# Shaping a nanobody against a Bifidobacterium DUF2442 protein

The target was a DUF2442 domain-containing protein from Bifidobacterium, and the sequence used may represent just one domain of it. Its modelled binding site combined helices, loops and a little strand, with a mix of aromatic, aliphatic and polar side chains.

Target sequence: MIEINGIMYASNPTPEIKVTAARTTGDHILLVTFSTGETRLVDATEWYDSPAFRPLQDEDVFENFEIDHGVLTWENGDVDISPTYLYDHSYEYSTIR

Starting nanobody (VHH): QVQLQESGGGLVQPGGSLRLSCAASGFTFSTSEMGWVRQAPGEGREWVSAINPDGDRTYYADSVKGRFTIARDNVKNTLYLLMDSLKSDDTAVYYCARVALIYAGYKFSFDYWGQGTQVTVSS

Folding the sequences together gives this model.
Amino acid sequence: MIEINGIMYASNPTPEIKVTAARTTGDHILLVTFSTGETRLVDATEWYDSPAFRPLQDEDVFENFEIDHGVLTWENGDVDISPTYLYDHSYEYSTIR
Amino acid sequence: QVQLQESGGGLVQPGGSLRLSCAASGFTFSTSEMGWVRQAPGEGREWVSAINPDGDRTYYADSVKGRFTIARDNVKNTLYLLMDSLKSDDTAVYYCARVALIYAGYKFSFDYWGQGTQVTVSS
Repeated sequence: MIEINGIMYASNPTPEIKVTAARTTGDHILLVTFSTGETRLVDATEWYDSPAFRPLQDEDVFENFEIDHGVLTWENGDVDISPTYLYDHSYEYSTIR
Repeated sequence: QVQLQESGGGLVQPGGSLRLSCAASGFTFSTSEMGWVRQAPGEGREWVSAINPDGDRTYYADSVKGRFTIARDNVKNTLYLLMDSLKSDDTAVYYCARVALIYAGYKFSFDYWGQGTQVTVSS
């Protein structure tokens, strides 16, 4: 399935990293633990240029997330993000700089 | 602004090979997921391949897996698609595209793409 300016689906998914835990430190920052055993820092403001994620600019929406079968979700599952994409755009937590 | 310029398309015989290139400018290429999308005549666009910023995680549609190789050069800001064992079904306009976000289930959102390069596989 292909959409212009929309979502396109891979037909042959590869094994994917999963989210095992998440918490927020405020200011649209998450600390995310992945199936790799790592806890990494995630800056959600990097997503807000995407229309699907603009509702998360509201702090109450951002903080009201769930982990559903290893996937971080918001808005009762209507907004989600690939755990592998999330991992690839995360920062080392134990490194202050 | 964001500019993506594809090149390297052409006419080849079945079983042939081509290398597509995409010169990128106007954004930080080295931190962006990139991909290739194709569109055959009278058809919708079909996702082909994607690659993460570091180049160590690649994705392929079933129709091209084992025949196509995506690669990137973050020094030259260039995306590549090496196409081997080409078939008539591969005939399409190929677009270089920037991934905006990846949703769960390998759903890619693209926010920019180039004007495309024609690949024609015919005897």

All structures and effects on binding described here were inferred by computation, and none was measured. Residues are numbered sequentially along each chain, without an antibody numbering scheme. Each candidate was made from the best binder so far, the working design, and ranked against it. All mutations were in the binder's three variable loops, CDR1, CDR2 and CDR3.

## The CDR2 and CDR3 loops

The starting nanobody had no reliable pose on the target, so what its residues touched was unknown. Candidate 1 changed R to Q at position 57 in CDR2, along with L to F at position 101, Y to F at position 103 and K to F at position 107 in CDR3. It ranked worse. Removing positive charges and adding phenylalanines left the pose unresolved.

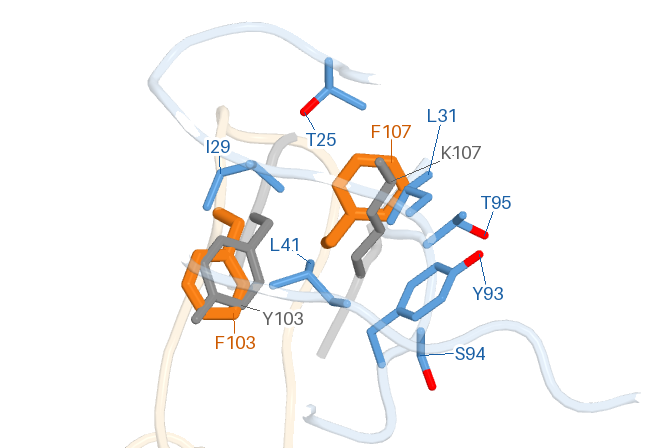
Y to F at position 103 and K to F at position 107 are shown near target I29, L31 and Y93, with old side chains gray, new ones orange and target residues blue. Each close-up shows one of several predicted models, with close polar atoms joined by dashes; some don't hold up in repeat predictions, and the text doesn't count them.

Candidate 2 stayed within CDR3: A to Y at position 104, F to L at position 108, S to W at position 109 and F to V at position 110. This redistribution of aromatic bulk ranked worse, with no dependable contacts to explain why.

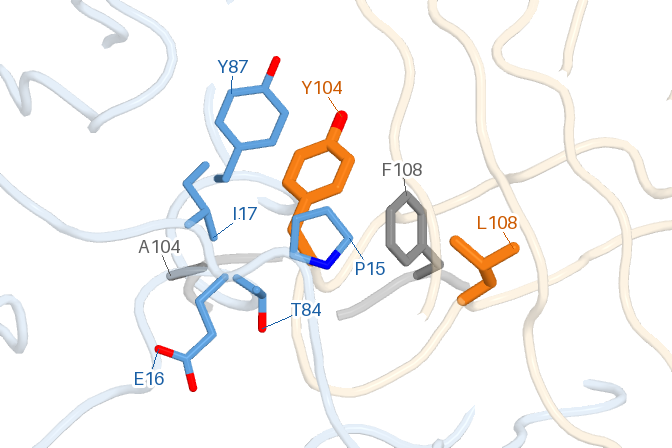
A to Y at position 104 and F to L at position 108 appear with target P15, I17 and Y87.

Candidate 3 combined N to R at position 52 and R to G at position 57 in CDR2 with I to P at position 102 and F to L at position 108 in CDR3. It ranked worse, and its placement stayed uncertain. Glycine loosens a backbone and proline restricts it, so altered loop shapes may have contributed.

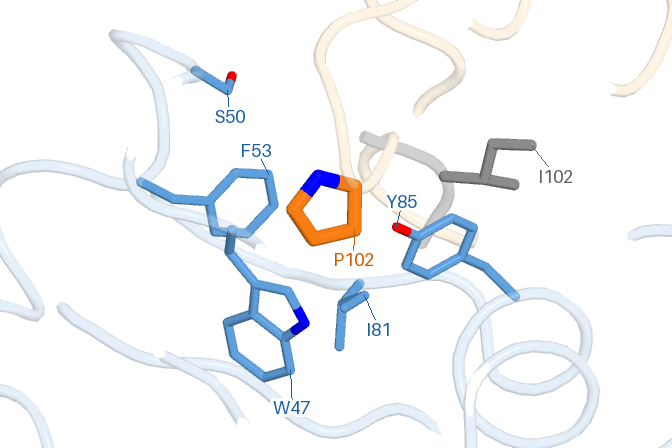
I to P at position 102 is shown with target W47, F53 and Y85.

Candidate 4 carried one CDR2 mutation, D to Y at position 54. Trading the acid for an aromatic ring ranked worse and did not settle the pose.

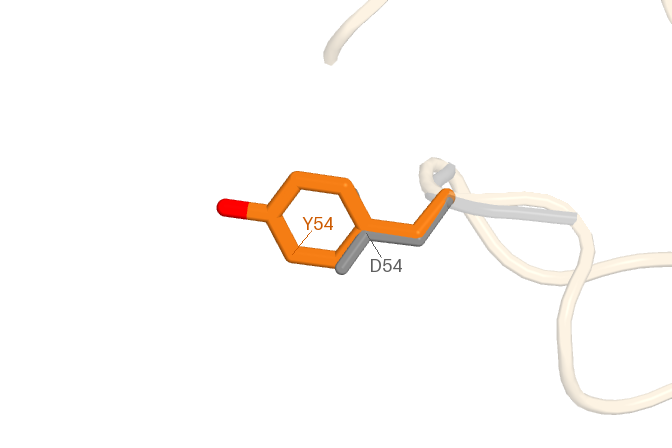
D to Y at position 54 is shown with no target residue close enough to draw.

In candidate 5, CDR3 received I to R at position 102, Y to V at position 103 and S to I at position 109. The combination ranked worse, and its geometry was too uncertain to suggest a cause.

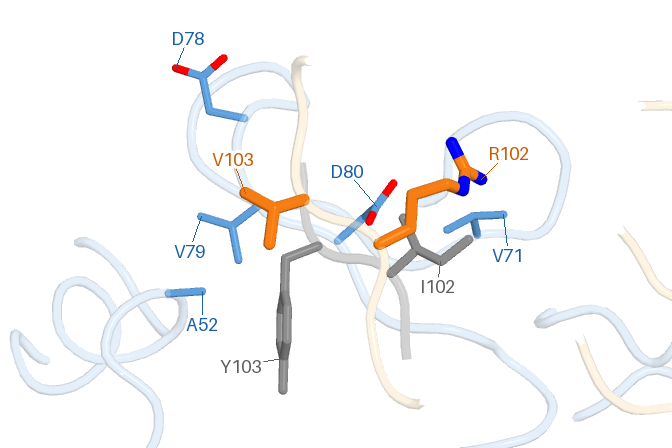
I to R at position 102 and Y to V at position 103 appear with target A52, V71 and D80.

Candidate 6 changed only Y to L at position 103, and it ranked worse. The ring or its hydroxyl may have been useful, although no partner could be assigned with confidence.

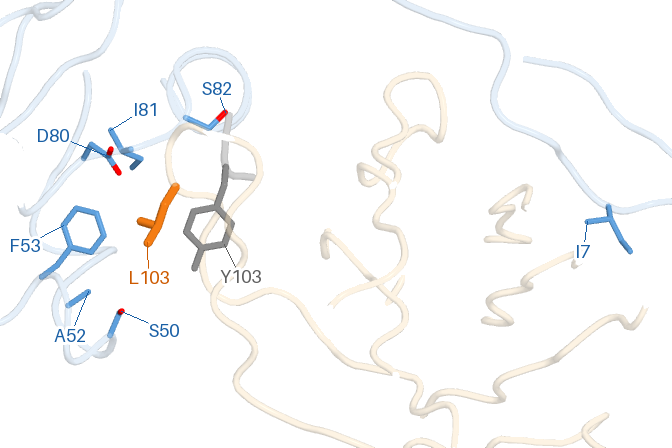
Y to L at position 103 is shown with target A52, F53 and I81.

Candidate 7 brought I to R at position 102, Y to H at position 103 and S to T at position 109. This more polar CDR3 ranked worse, again without a trustworthy pose.

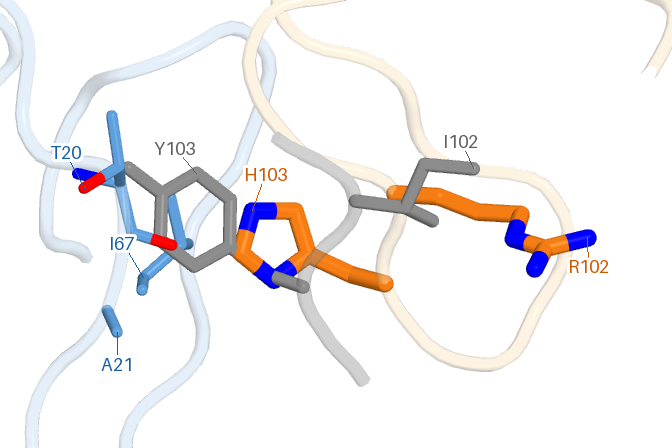
I to R at position 102 and Y to H at position 103 appear with target T20, A21 and I67.

Candidate 8 made the single mutation I to S at position 102. It ranked worse, leaving the starting sequence as the working design. A preference for a hydrophobic residue here was plausible, though the binder still could not be placed.

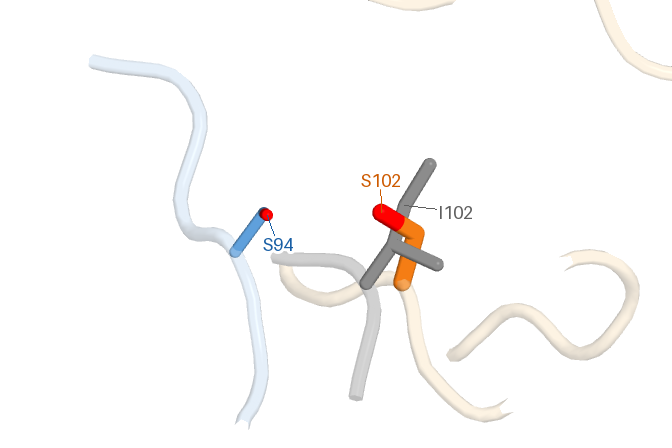
I to S at position 102 is shown with target S94.

Candidate 9 joined D to Y at position 54 and T to Y at position 58 in CDR2 with I to V at position 102 and Y to N at position 106 in CDR3. It ranked better and became the working design, now with a credible pose.

Binder V102 lay against target S82 and Y85 and formed a backbone-to-backbone hydrogen bond with that serine. Binder Y58 rested on target A10, S11 and N12, hydrogen bonding to the S11 backbone. Binder Y54 only grazed target M8 and D88, while N106 had no steady partner. No mutation could take sole credit, and the one at position 54 had ranked worse alone.

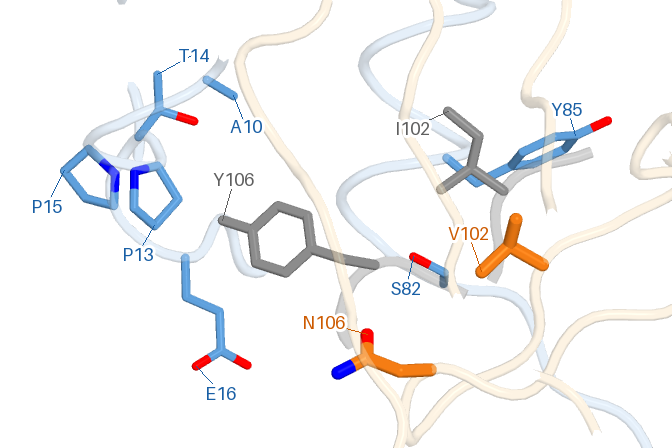
I to V at position 102 and Y to N at position 106 appear with target P13, P15, S82 and Y85.

## CDR3 beside target residues 50 to 53

Candidate 10 changed S to E at position 109, where the serine had made no lasting target contact. The glutamate ranked better and was carried forward. It hydrogen bonded to target S50, probably because its longer side chain could reach a partner that serine could not.

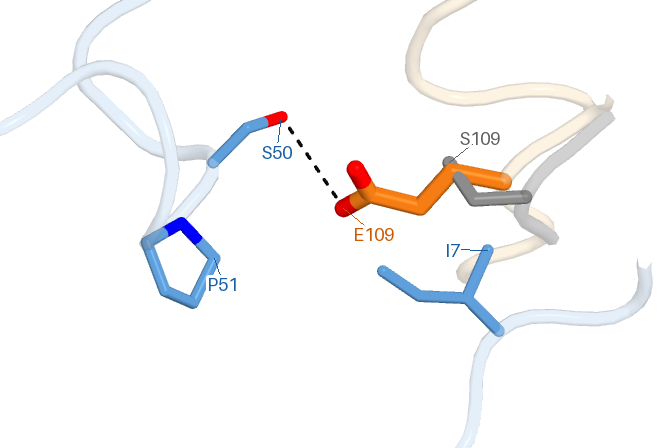
S to E at position 109 is shown with target I7, S50 and P51.

Candidate 11 revisited Y to L at position 103, where the tyrosine now lay against target A52 and F53. It ranked far worse. Leucine kept the contact with F53 but lost A52, suggesting that a broad, flat ring covered this helical patch more fully than a branched chain did.

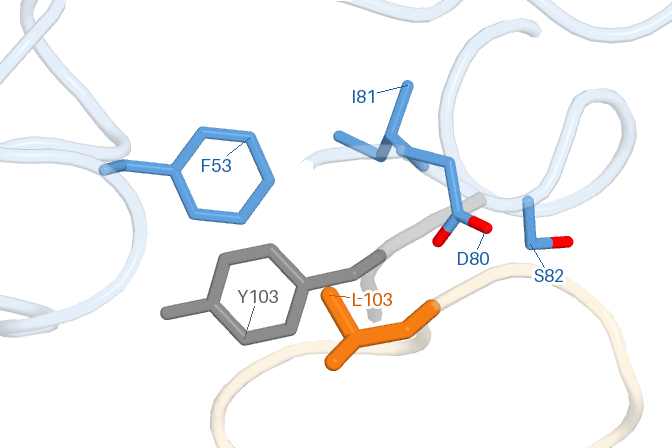
Y to L at position 103 is shown with target F53, D80, I81 and S82.

## The helix around target Y85 and the loop around M8

Candidate 12 changed T to R at position 31 in CDR1, Y to T at position 58 in CDR2 and G to Y at position 105 in CDR3. Binder T31 had brushed target H89. Neither G105 nor, by this stage, Y58 had a steady target contact. The candidate ranked better, and all three mutations entered the working design.

The pose shifted. Binder R31 hydrogen bonded to target Y91, and binder Y54 gained a hydrogen bond to the backbone of target D88. The restored T58 lightly touched target N12, while Y105 skimmed target M8 and V71. Arginine's reach and the adjusted fit may both have helped, but their effects were not separated.

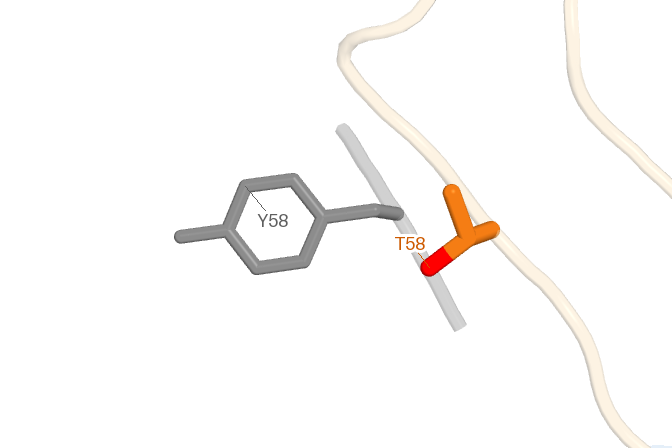
Y to T at position 58 is shown with no target residue within drawing distance.

Candidate 13 changed V to I at position 102, where valine sat against target S82 and Y85 and hydrogen bonded to the S82 backbone. Restoring isoleucine ranked worse. The same contacts persisted, so they did not explain the preference for valine, though the larger side chain may have fitted less comfortably.

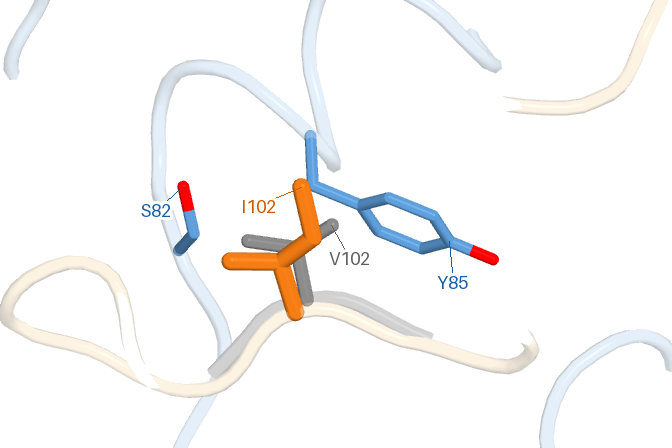
V to I at position 102 is shown with target S82 and Y85.

Candidate 14 introduced A to F at position 50 in CDR2, where alanine nestled against target M8. It ranked worse. Phenylalanine found no consistent contact, and a new hydrogen bond from binder Y103 to target S50 evidently did not compensate. The ring was probably too large to take the methyl group's place beside the methionine.

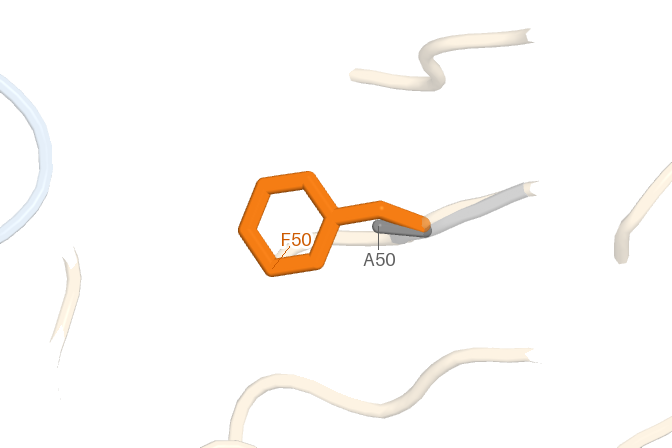
A to F at position 50 is shown with no target residue near enough to include.

Candidate 15 changed P to V at position 53, R to G at position 57, Y to F at position 59 and L to R at position 101. In CDR2, P53 had contacted target D88, R57 had lain along target I17 and T84, and Y59 had met target A10. In CDR3, L101 had sat among target W47, F53, I81 and Y85.

The result ranked far worse and could no longer be placed reliably. Putting a charge into leucine's hydrophobic surroundings was a likely cost, although losing the side chain at position 57 could also have mattered.

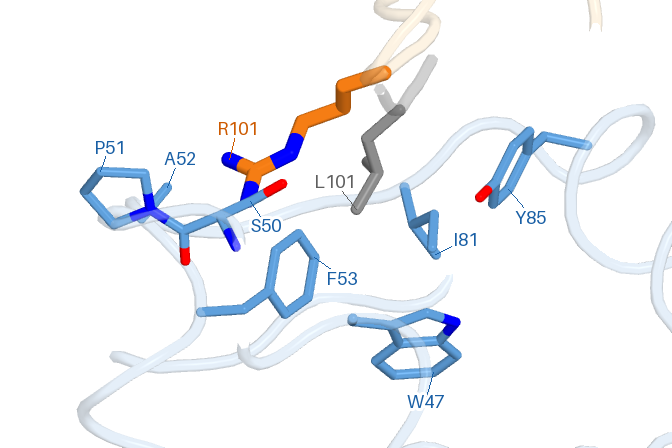
L to R at position 101 is overlaid on the earlier pose, among target W47, F53, I81 and Y85.

## Around target D88 and Y91, and along CDR3

Candidate 16 changed R to W at position 31, replacing the hydrogen-bond partner of target Y91. This one mutation ranked far worse and left the pose uncertain. Threonine had earlier supported a pose without that bond, so tryptophan's rigid bulk may have mattered beyond the loss of arginine.

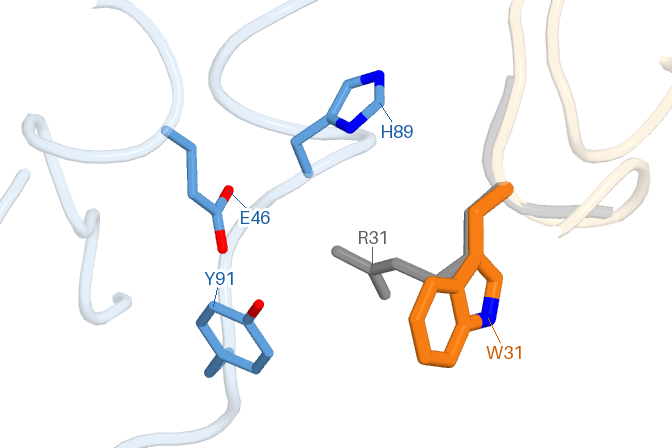
R to W at position 31 is overlaid on the earlier pose, beside target E46, H89 and Y91.

Candidate 17 combined E to G at position 33, N to K at position 52, Y to T at position 54 and K to N at position 107. E33 in CDR1 had pressed against target Y85 and H89 and hydrogen bonded to the histidine, despite the like charge of target D88 nearby. Binder N52 and Y54 had both hydrogen bonded to D88, whereas K107 had no regular partner.

It ranked far worse, with no dependable pose. Removing an acid and adding a lysine near an aspartate might look attractive on charge alone, but the original hydrogen bonds were probably worth more.

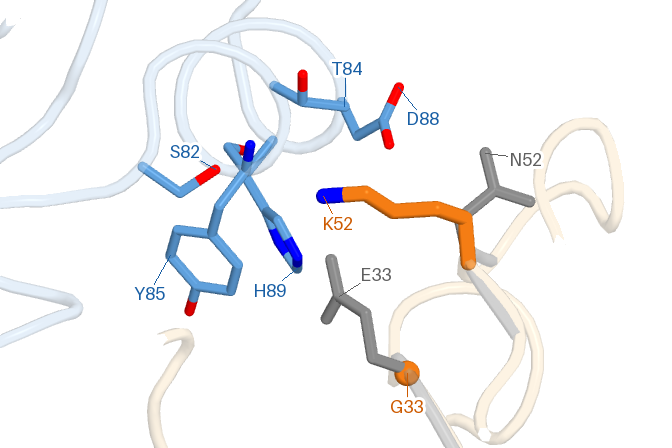
N to K at position 52 and E to G at position 33 are overlaid on the earlier pose, near target Y85, D88 and H89.

Candidate 18 changed P to H at position 53, R to S at position 57, F to L at position 108 and E to N at position 109. The proline had leaned on target D88, the arginine on target I17 and T84, and the phenylalanine on target M8. The glutamate by now only brushed target S50 and P51. This set ranked far worse and lost its defined pose, perhaps because several packing contacts were disturbed at once.

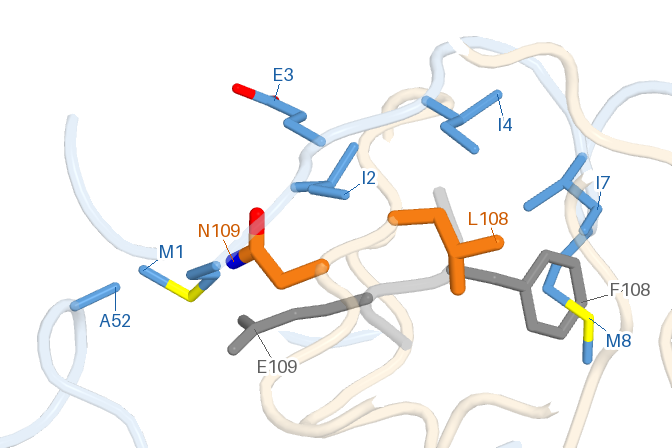
F to L at position 108 and E to N at position 109 appear with target I7, M8 and A52.

Candidate 19 carried R to M at position 31, P to R at position 53, Y to K at position 54 and Y to L at position 103. Beforehand, binder R31 had bonded to target Y91, P53 and Y54 had engaged target D88, and Y103 had covered target A52 and F53. It ranked far worse.

In a shifted pose, binder R53 hydrogen bonded to target H89 and the D88 backbone, and binder R57 to the backbone of target T14. However, binder N52 lost its bond to D88, M31 and K54 merely grazed target H89 and M1 respectively, and L103 kept only target F53. The new bonds apparently could not offset these losses, and the leucine had already been costly alone.

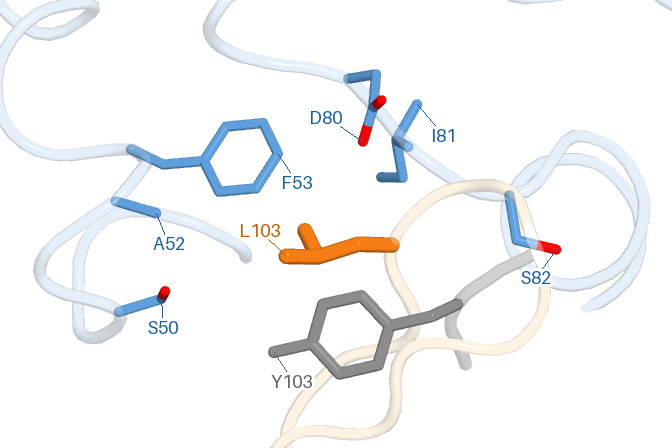
Y to L at position 103 is shown with target S50, A52, F53 and D80.

## The whole interface

The best design overall was candidate 12, which ranked far better than the start and had a confidently predicted interface. It retained T to R at position 31, D to Y at position 54, I to V at position 102, G to Y at position 105, Y to N at position 106 and S to E at position 109.

Final sequence: QVQLQESGGGLVQPGGSLRLSCAASGFTFSRSEMGWVRQAPGEGREWVSAINPYGDRTYYADSVKGRFTIARDNVKNTLYLLMDSLKSDDTAVYYCARVALVYAYNKFEFDYWGQGTQVTVSS

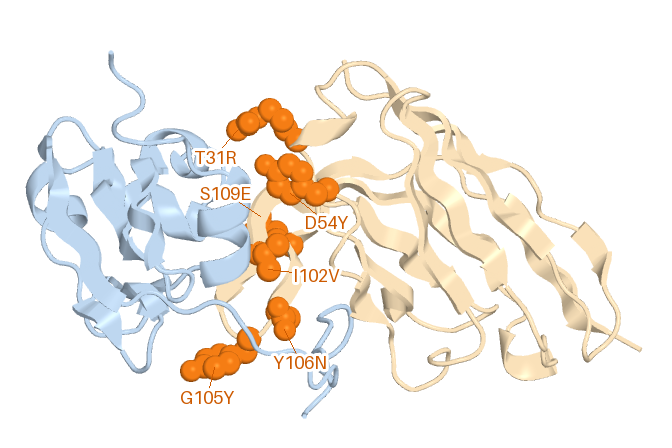
The whole final complex is shown with the target pale blue, the binder pale orange and side chains that differ from the start as orange spheres.

The predictions favored a hydrophobic stretch of CDR3, with leucine at 101 among target W47, F53, I81 and Y85, a compact valine at 102, and tyrosine at 103 across target A52 and F53. Backbone hydrogen bonds tied binder A100, V102 and A104 to target Y85, S82 and D80 respectively. Around target M8, the modelled fit used the binder's small A50, its aromatic F108 and its own framework W47.

On the polar side, the predictions favored arginine at 31 for target Y91, glutamate at 33 for target H89, and N52, P53 and Y54 around target D88, with binder R57 and Y59 packing alongside. Among these interface positions, single mutations supported the choices at 31, 50, 102 and 103, while the rest relied on modelled contacts or grouped mutations. The rankings argued against bulky rings at 31 or 50, isoleucine or serine at 102, and leucine at 103. More tentatively, they also argued against a charge at 101 or dismantling the hydrogen bonds around target D88.